The target is an SH3 domain-containing protein from Rhodobacterales.

Target sequence, possibly a single domain of the protein: MRITAAMVFLMLAGPVQAQRLAVPVDTSCPADSQAACAGAATVTGLNPQGDGFLAIRTGPGTRYKVIGKLYNGDEVTTYRSHGEWQAVRGRGVTGWVHGRWLDNHRP

Starting minibinder sequence: GSEEEEDEEMFRRLLDYLRKNRDKYKSPAFKKLMAIMEKLEKQGKPTFSALVDQLDPEYDPDVDNAFTQIVDAVS

A model of the two together, with the target as the first chain:
Amino acid sequence: MRITAAMVFLMLAGPVQAQRLAVPVDTSCPADSQAACAGAATVTGLNPQGDGFLAIRTGPGTRYKVIGKLYNGDEVTTYRSHGEWQAVRGRGVTGWVHGRWLDNHRP
Amino acid sequence: GSEEEEDEEMFRRLLDYLRKNRDKYKSPAFKKLMAIMEKLEKQGKPTFSALVDQLDPEYDPDVDNAFTQIVDAVS
Repeated sequence: MRITAAMVFLMLAGPVQAQRLAVPVDTSCPADSQAACAGAATVTGLNPQGDGFLAIRTGPGTRYKVIGKLYNGDEVTTYRSHGEWQAVRGRGVTGWVHGRWLDNHRP
Repeated sequence: GSEEEEDEEMFRRLLDYLRKNRDKYKSPAFKKLMAIMEKLEKQGKPTFSALVDQLDPEYDPDVDNAFTQIVDAVS
């Protein structure tokens, strides 16, 4: 139960769980920058016939915990990659996705 | 505690869950996940770490989604 005394009876849902990254994402590039360390991309290629989503994880690999989900057509901000894994922000979640399912990369 | 015992226990829980629920989890992704896990068991590598090491090099979002669902179900 995370309705705490710090939030005076606003009857809000508990605190939004903060993202806990095992491997930090470098977001130091300005939001309007189209330089090499920041850009945009689109999620593509996921199987539309199943429960297919692209997992956003706390680090670059399947051993890291899933903290979000992306779907075909979702737009993401892209940050510095680590191998085949791409740091992104999408649907309000910052973390790591496998870059093979990102396309339409733009500055 | 013993990280090796927890690693093997998690693998066993996942595989037992899949076997008991085979009729429920019939998609190609679940069948491939079970096949990977059974191969690891036959190779003497029945561990969560070995499973993850198998999934990363040939990443498949459908198998990864199946894996995530099973982890959530037994957690």

All structures and binding effects here are model predictions, not experimental findings.

The first candidate pairs Glu3Asp with Tyr59Leu. The binder's Glu3, in helix 1, has no lasting contact with the target, while its Tyr59 sits in a loop against the target's Thr62, Trp85, His98 and Trp101. With both mutations in place, predicted affinity falls. The variant finds no dependable position on the target. Leucine may be a poor substitute for a flat ring among these aromatic residues, though the pair does not separate the two effects.

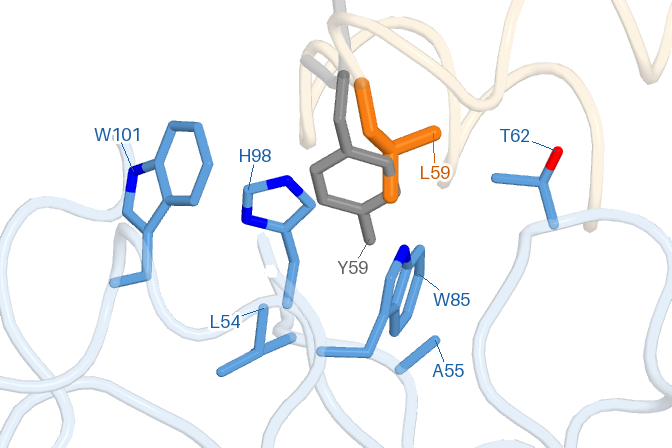
Tyr59Leu overlaid on the earlier pose near target Thr62, Trp85, His98 and Trp101, with the old side chain gray, the new one orange and target residues blue. Only one of the repeated predictions is pictured each time, with dashes for its possible hydrogen bonds; the text follows the consensus of the predictions, so the two can differ.

Asp56, in the binder's helix 3, rests against the target's Gly61 and Thr62 and hydrogen bonds to both the backbone and side chain of Thr62. With Asp56Lys applied, binding is predicted to weaken. The model cannot place this variant with confidence. Lysine reverses the charge and cannot accept hydrogen bonds through its side chain, which probably costs it the hold on Thr62.

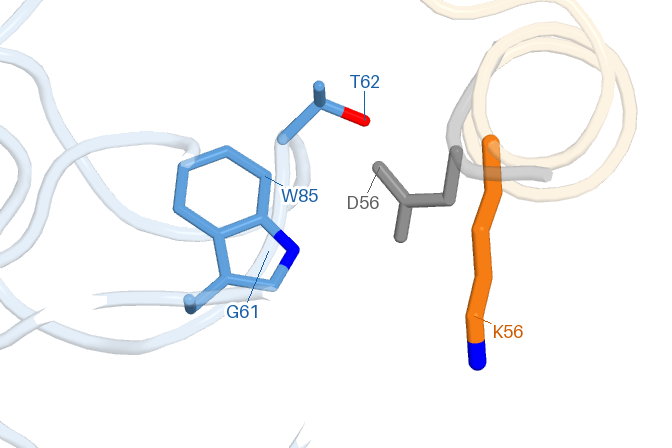
Asp56Lys overlaid on the earlier pose, beside target Gly61, Thr62 and Trp85.

Next comes Tyr59Gln alone, replacing the binder ring that lies against the target's Thr62, Trp85, His98 and Trp101. The predicted outcome is a decline in binding, and no convincing complex emerges. Glutamine can hydrogen bond, as tyrosine can, but polarity without the broad ring does not seem to be enough here.

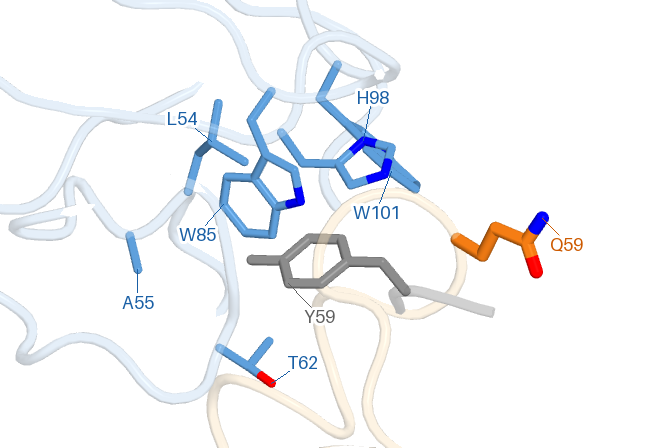
Tyr59Gln overlaid on the earlier pose, among target Thr62, Trp85, His98 and Trp101.

Asp64Phe changes a residue in the binder's helix 4 that forms a salt bridge with the target's Arg57. The prediction: a worse binder, with no settled binding geometry. An aromatic ring can stack against arginine, but here that apparently does not make up for losing a pair of opposite charges.

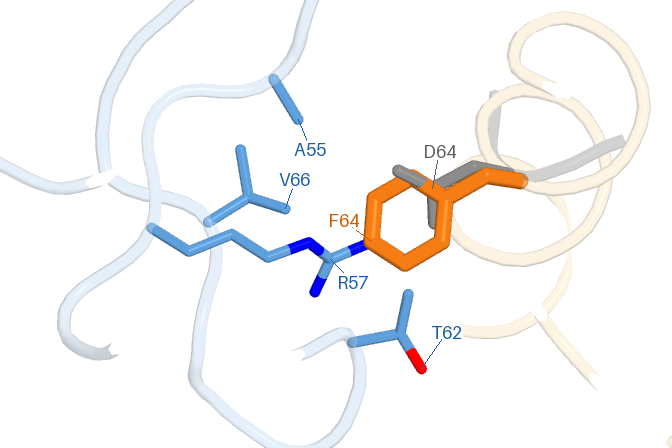
Asp64Phe overlaid on the earlier pose, near target Ala55, Arg57, Thr62 and Val66.

Asp56Ser and Phe67Asn arrive together. The binder's Asp56 hydrogen bonds to the target's Thr62, and its Phe67, in helix 4, only grazes the target's Arg57 and Thr62. The pair renders the binder less sticky in the model, and its placement becomes uncertain. Serine is shorter than aspartate and uncharged, while asparagine puts a polar group where a hydrophobic ring was. Either could be responsible.

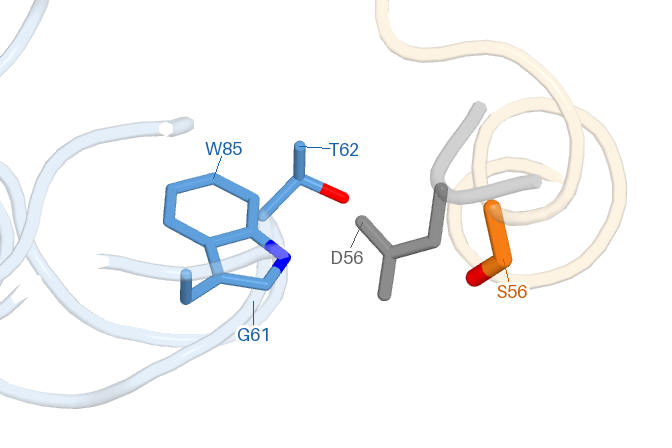
Asp56Ser overlaid on the earlier pose, beside target Gly61, Thr62 and Trp85.

Through Asp64Tyr, the binder gives up its salt bridge partner for the target's Arg57, and its computed affinity falls. Again there is no reliable pose. The hydroxyl does not rescue an aromatic ring here, which suggests that this position needs the negative charge, the small size, or both.

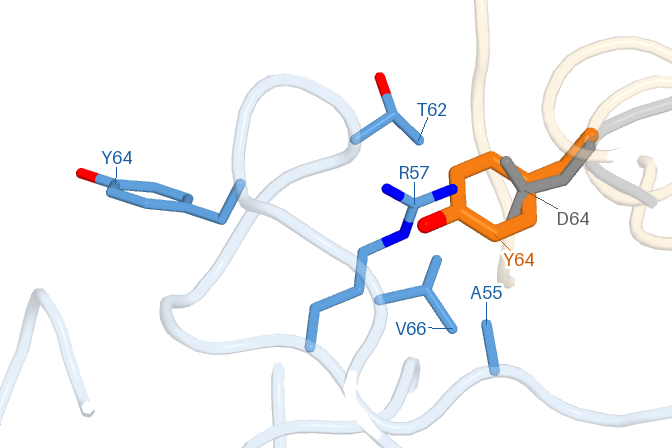
Asp64Tyr overlaid on the earlier pose, near target Arg57, Thr62, Tyr64 and Val66.

Pro61Ile and Asn65Tyr both alter the binder's helix 4. Pro61 nestles against the target's Leu46 and Trp101, and Asn65 lies against the target's Phe53 while hydrogen bonding to its backbone. With the two applied, expected binding is reduced, and the model does not settle on a complex. Losing either proline's rigid ring or asparagine's amide could account for it.

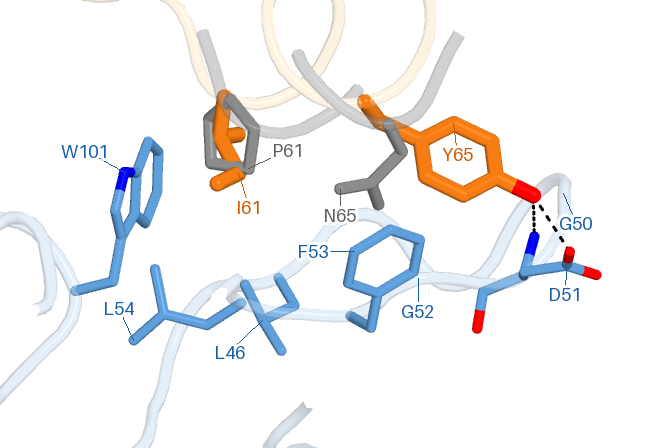
Asn65Tyr and Pro61Ile, with target Leu46, Asp51, Phe53 and Trp101.

Another candidate makes the change Asp56Glu, at the binder residue that touches the target's Gly61 and Thr62 and hydrogen bonds to the latter. The predicted outcome is essentially no change in binding. Glu56 still meets Gly61 and bonds to the backbone of Thr62, though its other contacts with Thr62 are gone. Keeping a carboxylate seems to matter more than its exact reach. The starting design remains the running best.

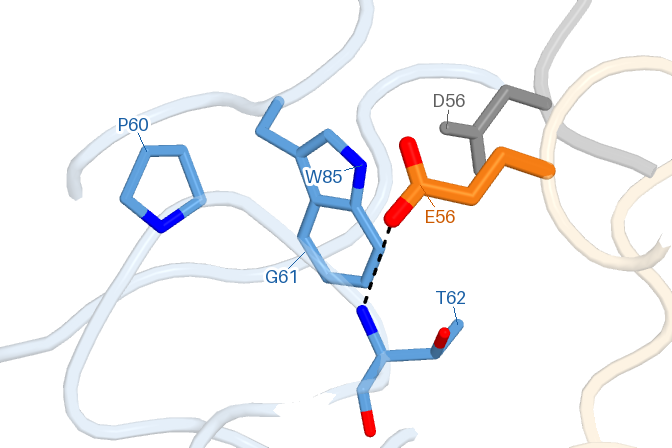
Asp56Glu, beside target Pro60, Gly61, Thr62 and Trp85.

Asn65Phe, on its own, replaces the binder amide that lies against the target's Phe53 and bonds to its backbone. The prediction: a worse binder, which the model cannot position reliably. Setting one phenylalanine beside another might look attractive, but the new side chain cannot make that hydrogen bond, and it may also be too bulky.

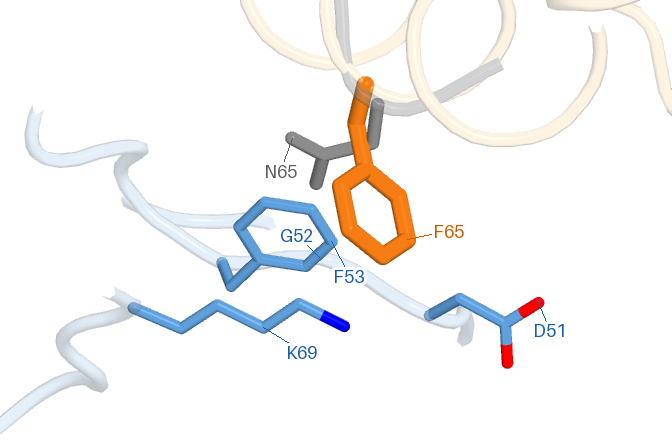
Asn65Phe overlaid on the earlier pose, near target Asp51, Gly52, Phe53 and Lys69.

Val52, in the binder's helix 3, leans on the target's Arg63. Val52Thr renders the binder far stickier in the model. Thr52 keeps the contact with Arg63, adds one with the target's Thr62, and hydrogen bonds to Thr62 through its own backbone. Threonine has nearly the shape of valine, with a hydroxyl in place of a methyl group, so it may suit this polar stretch of the target while keeping the fit. This candidate becomes the running best.

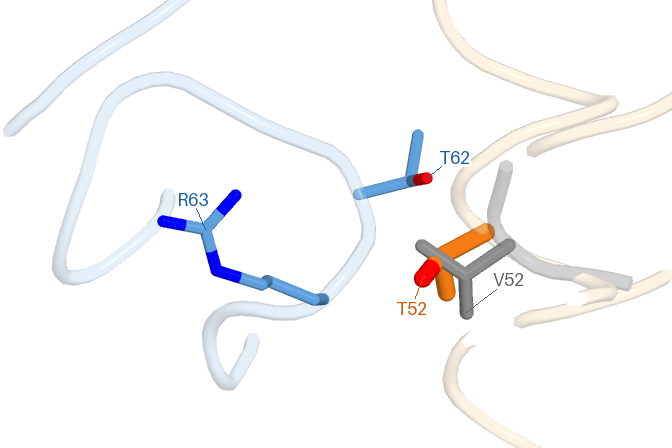
Val52Thr, beside target Thr62 and Arg63.

The binder is now modified through Gly1Ser and Lys45Leu, at loop positions that make no persistent contact with the target, and its predicted affinity rises. Neither new residue makes lasting contact either, and the backbone hydrogen bond from the binder's Thr52 to the target's Thr62 disappears. The contacts do not explain the gain, and it cannot be assigned to one mutation. Both join Val52Thr in the running best.

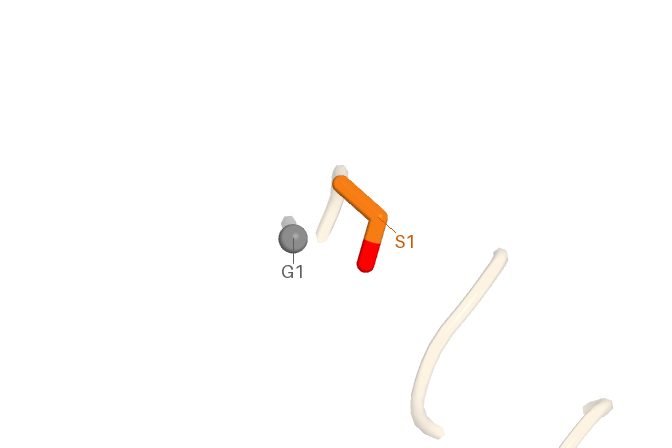
Gly1Ser, with no target residue near enough to be drawn.

Thr68, in the binder's helix 4, hydrogen bonds to the target's Arg57 and touches its Val66. With Thr68Val applied, modelled binding is enhanced. Val68 loses the hydrogen bond but sits against both Phe53 and Val66 of the target. This reverses the chemistry of the swap at binder position 52, in different surroundings: between hydrophobic neighbors, a methyl group is probably worth more than a hydroxyl. Thr68Val is carried into the running best.

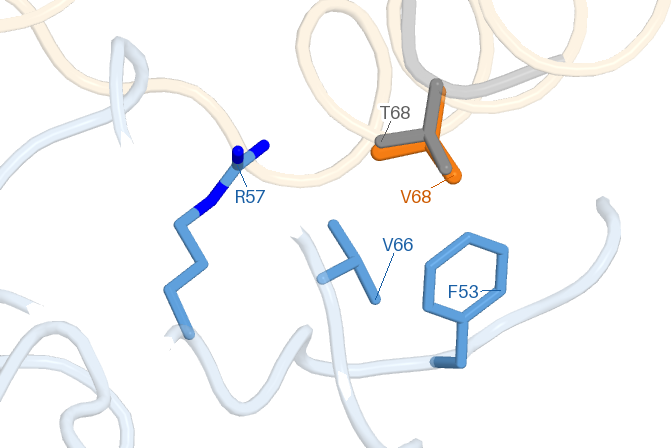
Thr68Val, with target Phe53, Arg57 and Val66.

The next change is Pro61Phe, where the binder's proline fits against the target's Leu46 and Trp101. The predicted outcome is a steep decline in binding, with no trustworthy pose. Phenylalanine is hydrophobic like these neighbors, but it may be too large, and it lacks the backbone restraint that proline provides near the start of a helix. The earlier candidate carrying isoleucine here is consistent with that reading.

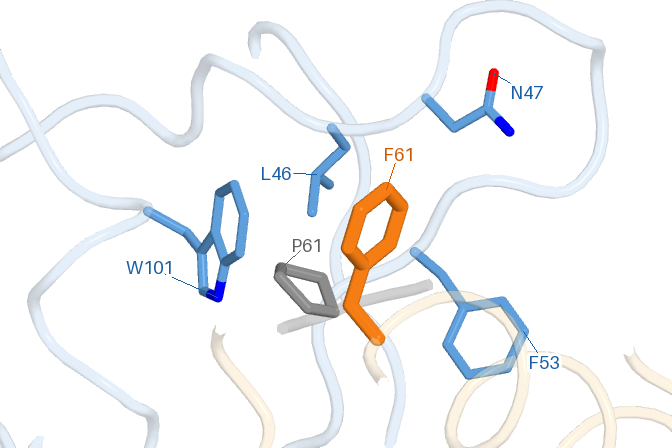
Pro61Phe, near target Leu46, Asn47, Phe53 and Trp101.

Leu55Val and Asn65Met change a helix 3 residue that just brushes the target's Thr62 and the helix 4 residue that bonds to the backbone of the target's Phe53. The prediction: a much worse binder. Val55 still only brushes Thr62. Met65 lies against the target's Asp51 and Phe53 without the hydrogen bond, and the binder's Asp62 no longer packs against the target's Asn47. The missing bond is a likely cause, as with the other replacements of Asn65, but Leu55Val may contribute.

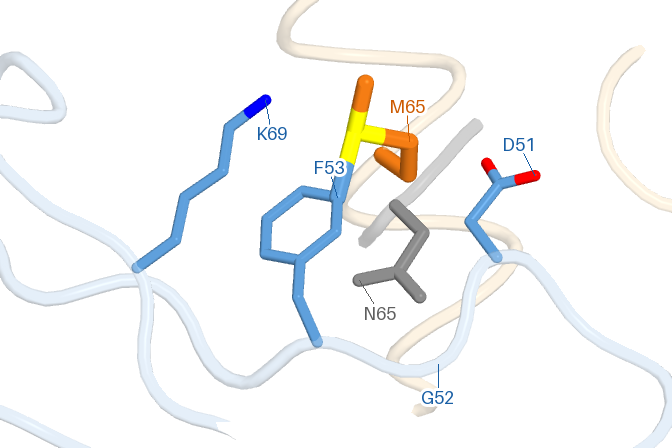
Asn65Met, near target Asp51, Gly52, Phe53 and Lys69.

In the running best, the binder's Tyr59 contacts the target's Leu54 as well as Thr62, Trp85, His98 and Trp101. Tyr59Phe, which removes only the hydroxyl, renders the binder far less sticky in the model, and no clear binding arrangement remains. Since leucine and glutamine also fare poorly here, the site appears to want ring and hydroxyl together. Tyr59 shows no steady hydrogen bond to the target, however, so the contacts leave the hydroxyl's role unexplained.

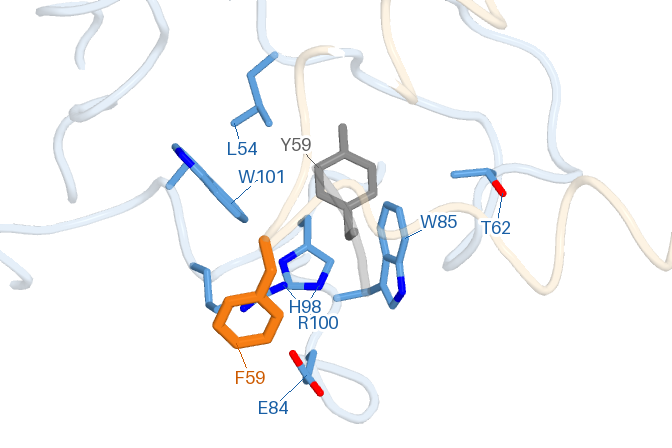
Tyr59Phe overlaid on the earlier pose, among target Leu54, Thr62, Trp85, His98 and Trp101.

Phe67Tyr adds a hydroxyl to a binder ring that, in the running best, rests on the target's Thr62. Computed affinity falls sharply. Tyr67 makes only glancing contact with the target's Arg57 and Thr62. A polar group may be hard to accommodate here, which would also fit the earlier candidate containing Phe67Asn.

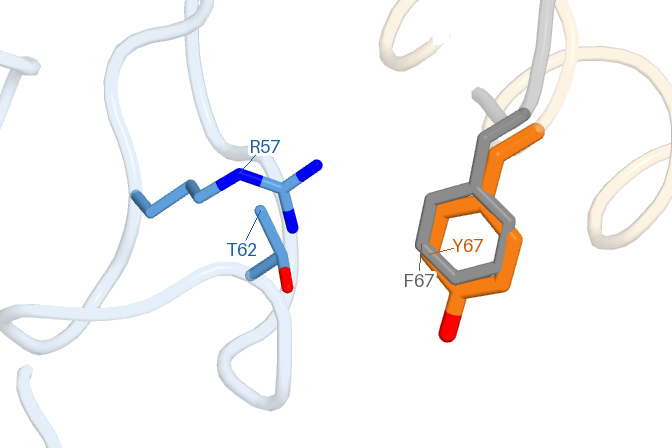
Phe67Tyr, beside target Arg57 and Thr62.

The best design overall carries Gly1Ser, Lys45Leu, Val52Thr and Thr68Val. It is predicted to bind far better than the starting design, and its interface is modelled with confidence.

Its sequence: SSEEEEDEEMFRRLLDYLRKNRDKYKSPAFKKLMAIMEKLEKQGLPTFSALTDQLDPEYDPDVDNAFVQIVDAVS

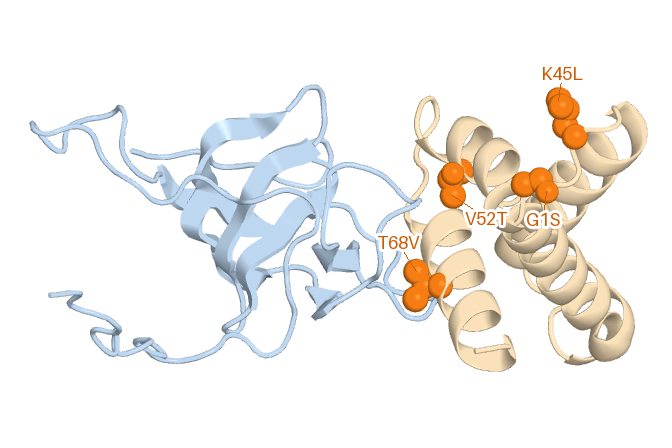
The whole final complex, with the target pale blue, the binder pale orange and the side chains that differ from the start as orange spheres.

The predictions favor a binder that matches each patch of this target closely in both size and polarity. Along the target's loop from Gly61 to Arg63, they favor threonine at binder position 52 and an acidic residue at 56, where aspartate and glutamate do about equally well. The target's aromatic cluster of Trp85, His98 and Trp101 prefers tyrosine at binder position 59, with the compact Pro61 alongside, against the target's Leu46 and Trp101.

Further along helix 4, the model favors Asp64 for its salt bridge to the target's Arg57, and Asn65 for its bond to the backbone of the target's Phe53. Nonpolar side chains do best at binder positions 67 and 68: phenylalanine against the target's Thr62, and valine against its Phe53 and Val66. The binder's Asp62 and Gln69 add hydrogen bonds to the target's Asn47 and Asp51, though neither is varied here.

The predictions argue against aromatic rings at binder positions 61, 64 and 65, and against lysine at 56. They also caution against treating tyrosine and phenylalanine as interchangeable, since removing the hydroxyl at 59 and adding one at 67 each bring a large loss in predicted binding.